# Replacements in a nanobody against a winged helix-turn-helix regulator

The target is a winged helix-turn-helix transcriptional regulator from the Bacteroidota/Chlorobiota group.

Target sequence: MRIFAKTDVEMDNVELNAKKLEQLASRLKAIAHPVRIAIIEMLSNDSRLSVTEIYQLLDIEQAAASHHLNIMKNKGILESRREGKKIFYSLQNESLSEIIQCVNKCKD

Starting nanobody, numbered sequentially along the chain: QVQLVESGGGLVQPGRSLRLSCAASGYDISDSSVAWYRQAPGKQRELVASIFSFGRTYYADSVKGRFTISRDNGKNTVYLQMNSLKPEDTAVYYCNVLLKGYWGQGTQVTVSS

Predicted starting complex, target first:
Amino acid sequence: MRIFAKTDVEMDNVELNAKKLEQLASRLKAIAHPVRIAIIEMLSNDSRLSVTEIYQLLDIEQAAASHHLNIMKNKGILESRREGKKIFYSLQNESLSEIIQCVNKCKD
Amino acid sequence: QVQLVESGGGLVQPGRSLRLSCAASGYDISDSSVAWYRQAPGKQRELVASIFSFGRTYYADSVKGRFTISRDNGKNTVYLQMNSLKPEDTAVYYCNVLLKGYWGQGTQVTVSS
């Protein structure tokens, strides 16, 4: 997808910048879901939780939790690490948590 | 202005109990997710317990069965009841309103013979 178009050399730079904007938009869309915001909440402040802990806290089926976690991982929101038979998730960085904090401080 | 004040820490012998309080002012904490963290000297801050706005509680494995998180709607306060305390529980305990950026200053818990 392209937002801007220029010469061949500038096309490569414009395409790189457009990919970054598309990735940002994709991440924002991915967090606009109540379950995914709850997952970010649970993992905030450098916390990590196993898949089992996450779906039990959310009171949803393991497959539903894994679906959300995979989407969020593929979008660069979460990272995972296998430790034995368990898979643990954490925030890839605090950026989206900080955005949510800013939104939460905007009172309606 | 929002303020969280932790209290209830102290020096106790192993096997004893303490109840920590996190009292909020300037913000209604009763609809919020609140967590207790602790940090021992030279260690990373770790999550101890959470009480979520959707009604569930979480406990770290190291404290399950010994600690209970609760809230008192009438006092705008979240508690951490800590039973069967061990030297390993020695730390500064902090409360935090999740995804709001509000932190208390911490209360010291020391468990020593």
């Amino acid at each position: 997808m392209r937002i801007f178009a220029k010469t061949d050399v500038e096309m490569d730079n414009v395409e790189l910048n457009a990919k970054k904007l598309e990735q940002l938009a994709s991440r924002l869309k991915a967090i606009a879901h109540p379950v995914r915001i709850a997952i970010i909440e649970m993992l905030s402040n450098d916390s990590r939780l196993s898949v089992t802990e996450i779906y039990q806290l959310l009171d949803i089926e393991q497959a539903a939790a894994s679906h959300h976690l995979n989407i969020m991982k593929n979008k660069g929101i979460l990272e995972s690490r296998r430790e034995g038979k368990k898979i643990f998730y954490s925030l890839q960085n605090e950026s989206l948590s900080e955005i949510i904090q800013c939104v939460n401080k905007c009172k309606d | 202005q929002v303020q969280l004040v932790e209290s209830g820490g102290g020096l106790v012998q192993p096997g004893r109990s303490l109840r920590l309080s996190c009292a909020a002012s300037g913000y209604d904490i009763s609809d919020s997710s609140v967590a207790w963290y602790r940090q021992a000297p030279g260690k990373q801050r770790e999550l101890v317990a959470s009480i979520f706005s959707f009604g569930r509680t979480y406990y770290a494995d190291s404290v399950k069965g010994r600690f209970t998180i609760s809230r008192d709607n009438g006092k705008n306060t979240v508690y951490l009841q800590m039973n069967s305390l061990k030297p390993e529980d020695t730390a500064v305990y902090y409360c935090n309103v999740l995804l709001k950026g509000y932190w208390g200053q911490g209360t010291q818990v020391t468990v020593s013979s």

All structures and outcomes here are computed rather than measured.

## Design 1

Is the F52Y/R56W nanobody expected to keep, gain or lose binding to the target?

Prediction: It is expected to lose much of its binding. In the binder's CDR2 loop, F52 rests against target M42 and L57, while R56 contacts target L57 and forms a salt bridge with D59. Tryptophan cannot supply that charge, but the variant has no reliable modelled position, so the cause is uncertain.

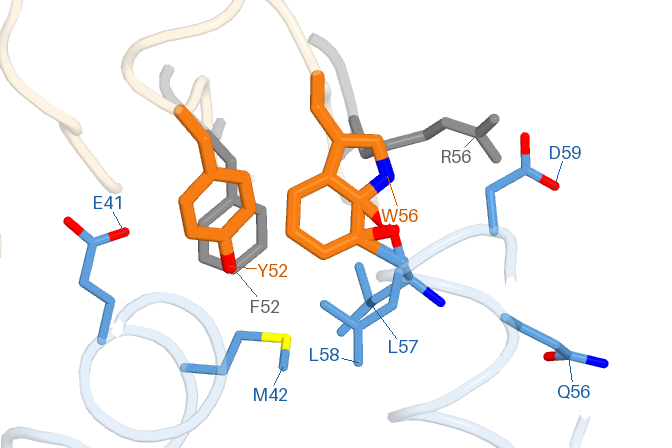
R56W and F52Y near target M42, L57 and D59, with old side chains gray, new ones orange and target residues blue. The close-ups each come from a single predicted structure, whose polar contacts are dashed; the text follows the consensus of the predictions, so the two can differ.

## Design 2

Is predicted binding lost with F54N and L99T?

Prediction: Yes, modelled binding declines sharply. Binder F54, in CDR2, only grazes target A38, E41 and L57. Binder L99, in CDR3, lies against target E41, S97 and I100, and its backbone hydrogen-bonds to N104. The new contacts are unresolved, but both replacements are smaller and more polar, which may sacrifice useful hydrophobic surface.

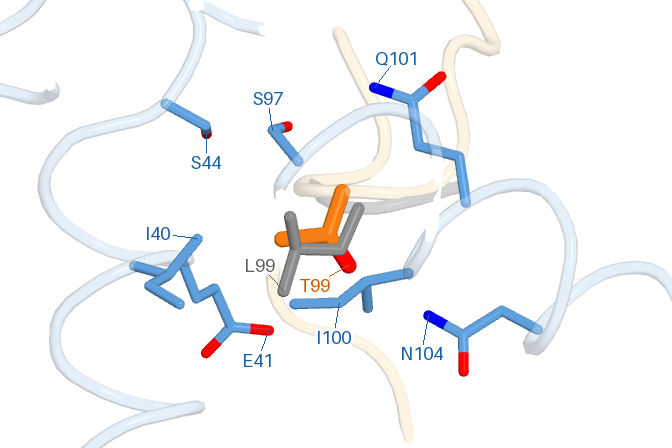
L99T, laid onto the earlier pose, near target E41, S97, I100 and N104.

## Design 3

Should I expect S33T and Y58M to boost binding?

Prediction: No, expect a large decline. In binder CDR1, threonine keeps the hydrogen bond from position 33 to target E41 but loses serine's packing there. At CDR2 position 58, methionine retains tyrosine's contacts with target L49 and L57 but not E53. Elsewhere, binder F52 parts from target L57, and binder W103 from target N45. These losses may outweigh gains such as binder F54 meeting target A38 and M42.

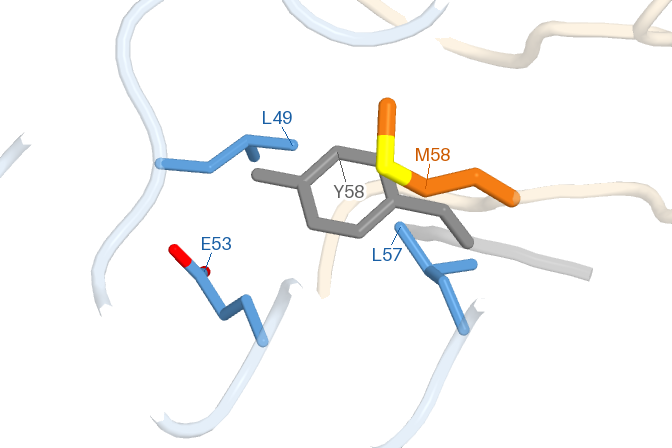
Y58M beside target L49, E53 and L57.

## Design 4

Would F52Y, R56W and K100Q be expected to disrupt binding?

Prediction: Yes, modelled binding is severely disrupted. This adds a CDR3 replacement to design 1, removing the charge of binder K100, which lies against target N104. The nanobody again cannot be placed reliably, so glutamine does not rescue the CDR2 pair.

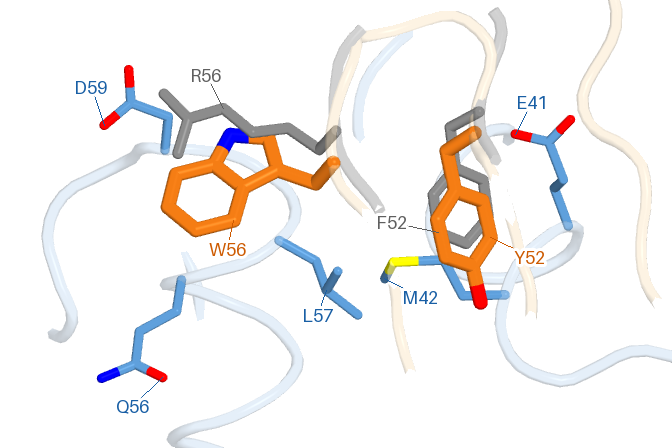
R56W and F52Y near target E41, M42, L57 and D59.

## Design 5

Is the F52Y/S53M/R56W variant predicted to improve on the running best?

Prediction: No, it is a large step backward. Binder S53, in CDR2, has no consistent target contact, and methionine offers a longer, hydrophobic reach. Added to the replacements of design 1, it still yields no dependable complex.

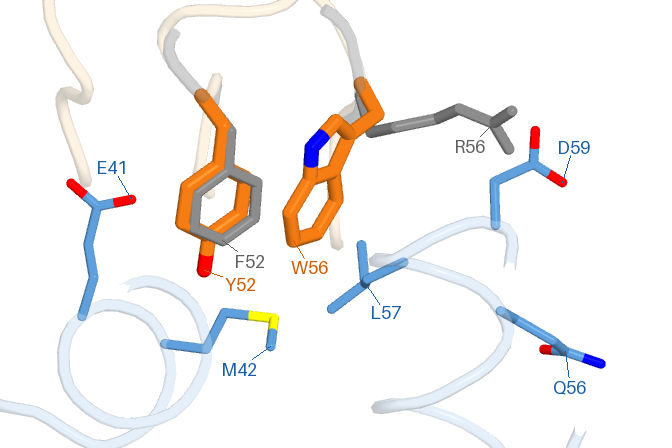
R56W and F52Y, laid onto the earlier pose, near target M42, L57 and D59.

## Design 6

Do F52V and Y58R improve predicted recognition of the target?

Prediction: No, computed recognition worsens greatly. The two binder rings together cover target M42, L49 and L57, a hydrophobic patch. Valine is shorter, and arginine, though it could pair with nearby target E53, may suit that patch poorly. No trustworthy arrangement emerges to confirm this, and the starting nanobody remains the running best.

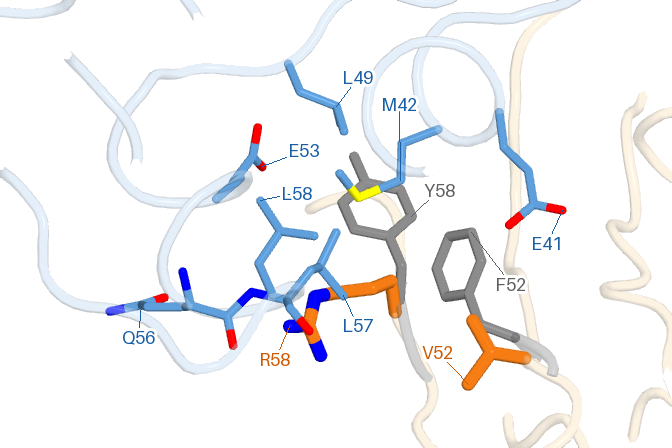
Y58R and F52V, laid onto the earlier pose, near target M42, L49, E53 and L57.

## Design 7

Is the F52Y/S53M/R56P variant expected to keep, gain or lose binding?

Prediction: It is expected to gain binding, and becomes the running best. Binder Y52 keeps target M42 and L57 and adds E41, while binder M53 has no steady partner. Binder P56 retains target L57 without the D59 salt bridge, and binder F54 settles against target A38, M42 and L58.

Only position 56 differs from design 5, so proline is preferred over tryptophan in this setting, perhaps because it constrains the loop. The salt bridge appears dispensable.

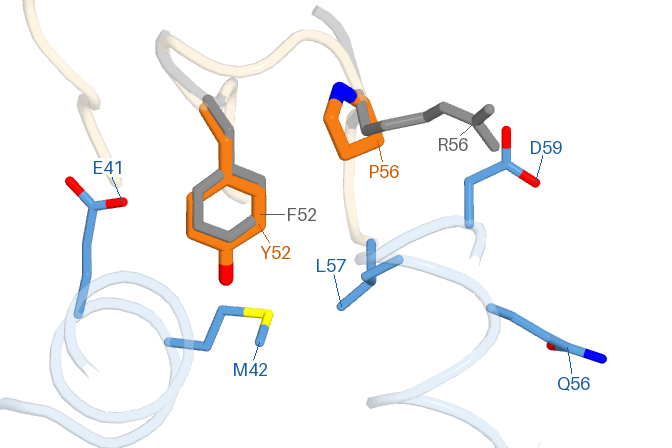
F52Y and R56P beside target E41, M42, L57 and D59.

## Design 8

Is predicted binding lost with S33D, T57R and L99R?

Prediction: Yes, modelled binding falls steeply. Binder S33 hydrogen-bonds to target E41, binder T57 in CDR2 brushes target L57, and binder L99 contacts target E41 and I100. Aspartate may repel the glutamate, and arginine may fit poorly beside the isoleucine, although the variant's placement is too uncertain to tell.

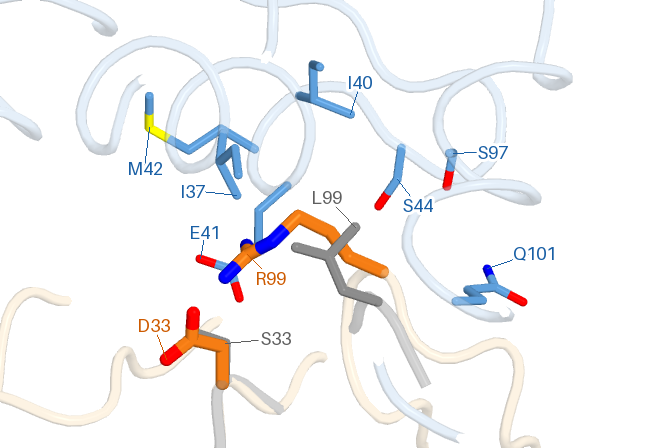
L99R and S33D, laid onto the earlier pose, near target I40, E41 and S97.

## Design 9

Should I expect S33G and T57I to boost binding?

Prediction: Yes, a boost is expected, and both replacements join the running best. Glycine gives up serine's hydrogen bond to target E41, but the backbone of binder M53 gains one, possibly because the glutamate has more room. Binder I57, like threonine, only skims target L57, so its contacts explain little. Binder Y58 also loses contact with target E53.

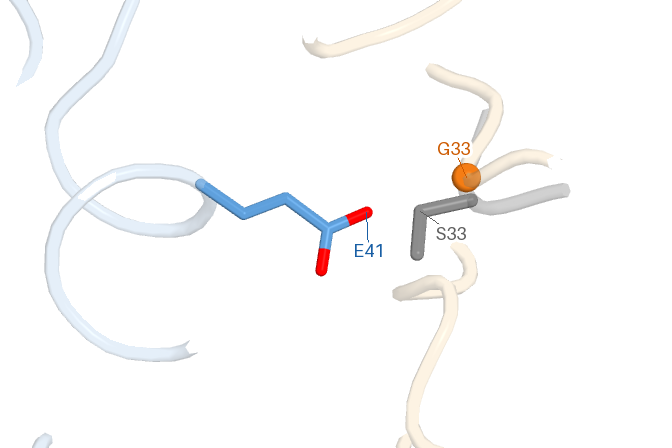
S33G beside target E41.

## Design 10

Would Y52M, F54L and Y102R be expected to disrupt binding?

Prediction: Yes, computed binding is badly disrupted, leaving no well-defined complex. Binder Y52 and F54 together cover target A38, E41, M42, L57 and L58, and nonaromatic replacements may fill that surface less well. In CDR3, binder Y102 leans on target K105, where arginine could bring like charges together.

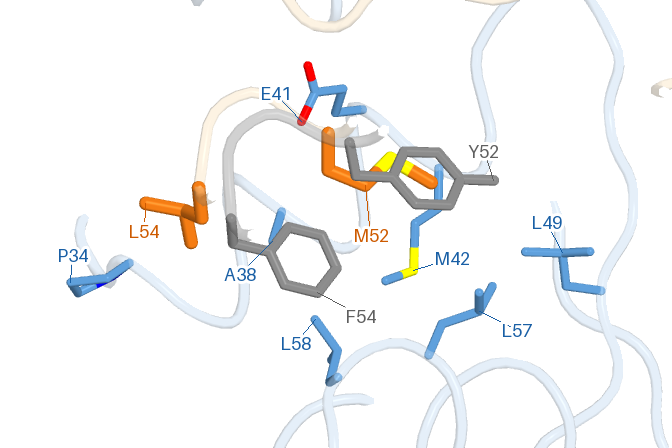
F54L and Y52M near target A38, E41, M42, L57 and L58.

## Design 11

Is the Y58I/K100E variant predicted to improve on the running best?

Prediction: No, it is a major step backward. Binder I58 keeps target L57 but no longer reaches L49. Binder K100 hydrogen-bonds to the backbone of target N104 and, through its own backbone, to target K105; glutamate bonds only to N104. Binder L99 also loses target I100 and N104. New backbone hydrogen bonds to target E41 and Q101 apparently do not compensate.

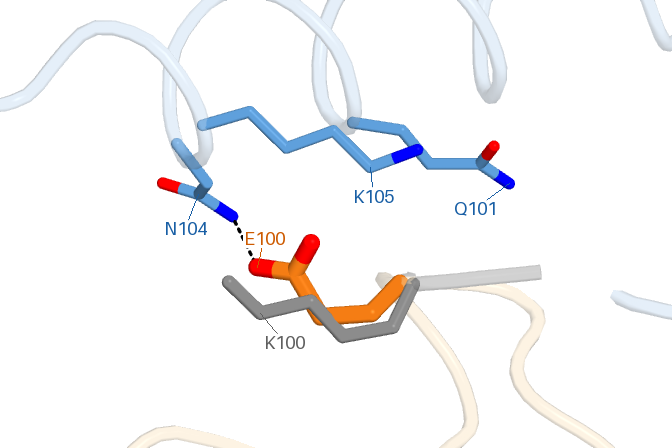
K100E beside target Q101, N104 and K105.

## Design 12

Do F54Y, L99W and K100F improve predicted recognition?

Prediction: No, modelled recognition is much worse. Binder Y54 keeps phenylalanine's partners, binder W99 spreads onto target I37, S97 and Q101, and binder F100 meets target Q101 and K105. However, the hydrogen bonds from both CDR3 positions to target N104 disappear, and binder framework residue Y37 trades target N45 for S47. The added bulk may displace useful polar contacts.

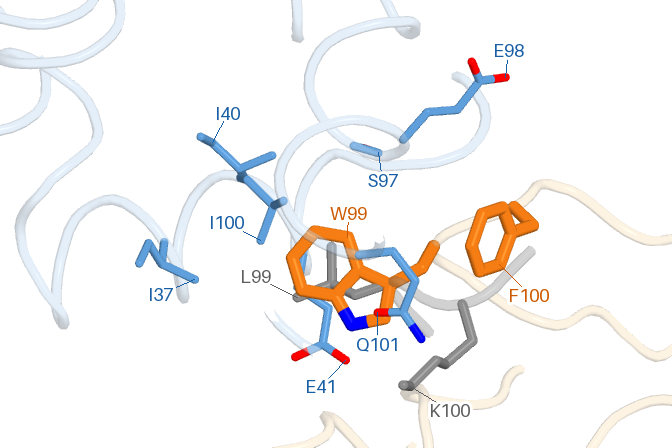
L99W and K100F near target I37, E41, S97, I100 and Q101.

## Design 13

Is the Y52W/F54Y variant expected to keep, gain or lose binding?

Prediction: A large loss is expected. Both binder positions stay aromatic, but their existing rings already lie against target M42 and its neighbors. A larger ring and an added hydroxyl may crowd this mostly hydrophobic surface, though no reliable structure shows it.

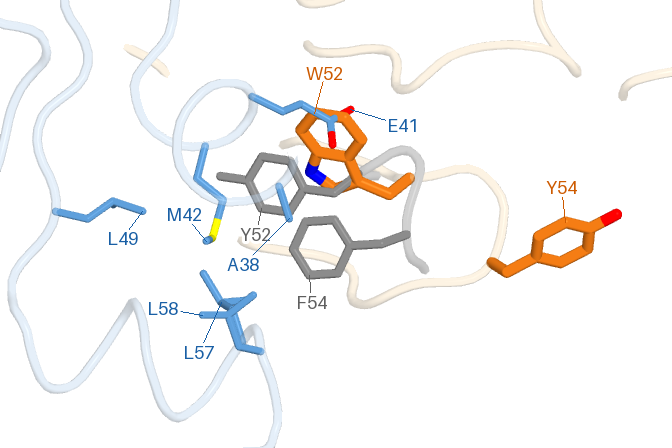
F54Y and Y52W, laid onto the earlier pose, near target A38, M42, L57 and L58.

## Design 14

Is predicted binding lost with P56W and K100Q?

Prediction: No, a gain is predicted, making this the running best. Where binder P56 touches target L57, tryptophan covers target P34, V35, A38 and L58 and hydrogen-bonds to the L58 backbone. Binder Q100 hydrogen-bonds to target N104 but drops lysine's link to K105. The nanobody shifts: its F54 leaves target A38, M42 and L58, while its CDR1 residues Y27 and D31 engage target K107.

Both replacements also appear in design 4, which fares poorly. The intervening changes at binder positions 33, 53 and 57 may let the loop present tryptophan to this hydrophobic patch.

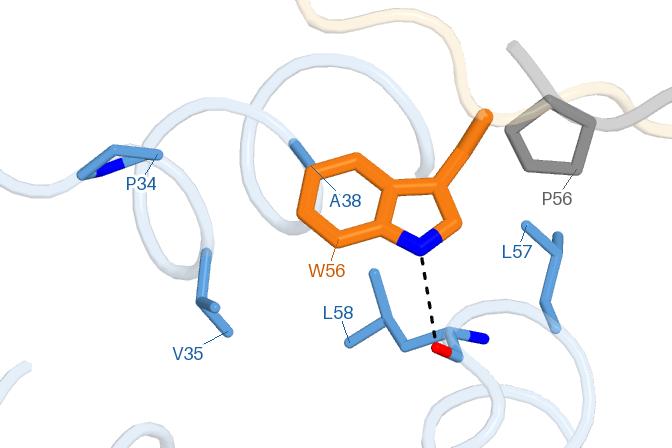
P56W beside target P34, V35, A38, L57 and L58.

## Design 15

Should I expect N96Q and L98Q to boost binding?

Prediction: No, expect a steep decline. In CDR3, binder N96 hydrogen-bonds to target N45, and binder L98 sits against target E41 and S44. Lengthening the first could misalign its amide, and making the second polar could weaken packing. The variant's own contacts cannot be established.

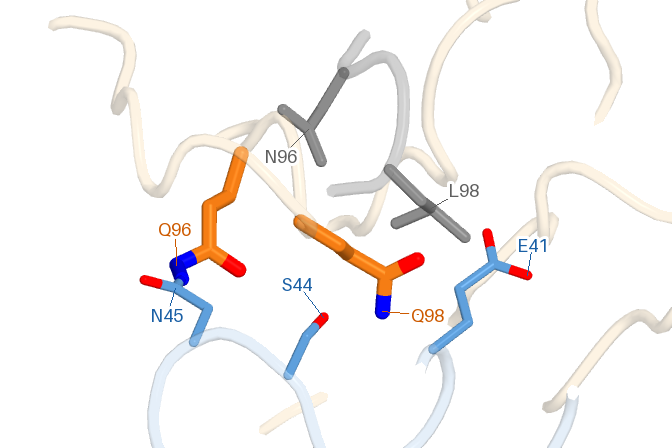
L98Q and N96Q near target E41, S44 and N45.

## Design 16

Would W56N and L98F be expected to disrupt binding?

Prediction: Yes, modelled binding is strongly disrupted. Binder N56 hydrogen-bonds to the backbone of target L57 but loses tryptophan's hydrophobic contacts, and binder F98 keeps target E41 without S44. The nanobody shifts, returning its F54 to target A38 and M42 and separating its Y27 and D31 from target K107. Losing the tryptophan is a plausible cause, but L98F may contribute.

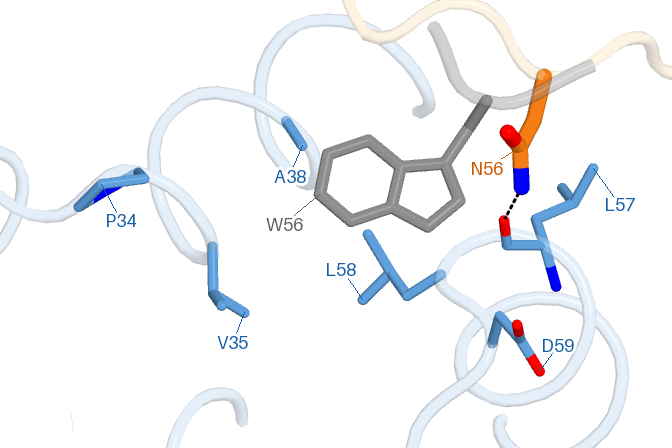
W56N near target P34, V35, A38, L57 and L58.

## What the predictions favor

Design 14 is the overall best and is predicted to bind far better than the start. It carries S33G, F52Y, S53M, R56W, T57I and K100Q.

Final sequence: QVQLVESGGGLVQPGRSLRLSCAASGYDISDSGVAWYRQAPGKQRELVASIYMFGWIYYADSVKGRFTISRDNGKNTVYLQMNSLKPEDTAVYYCNVLLQGYWGQGTQVTVSS

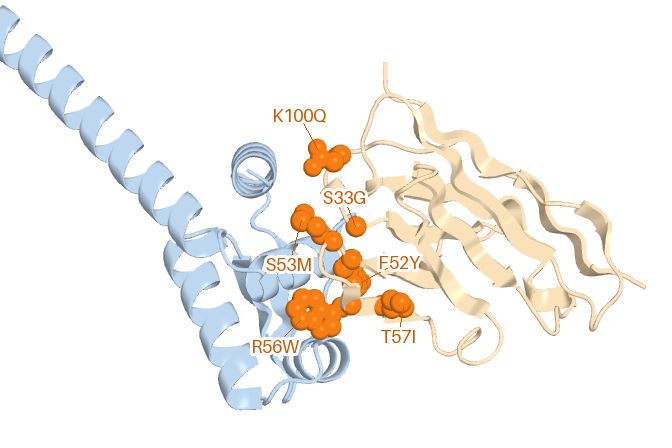
The final complex, with the target pale blue, the binder pale orange and side chains that differ from the start as orange spheres.

The predictions favor an aromatic, hydrophobic CDR2 against the target's helices. Binder Y52 covers target E41, M42 and L57, with binder Y58 also on L57. Binder W56 spans target P34, V35, A38 and L58, and binder M53 and F54 meet target I37. In CDR3, leucines at 98 and 99 suit the surface around target E41 and S44.

Around this core they favor hydrogen bonds. Glycine at binder position 33 goes with backbone bonds to target E41. Binder Y37 and N96 hold target N45, the neutral amide of binder Q100 reaches target N104, and CDR1 engages target K107.

They disfavor combinations that remove the rings at binder positions 52, 54 or 58, place acids at 33 or 100, or exchange the CDR3 leucines for polar or bulkier residues. These replacements come in groups, so individual blame is tentative. Context matters too: tryptophan at 56 is favored only in the design that also carries G33, M53, I57 and Q100.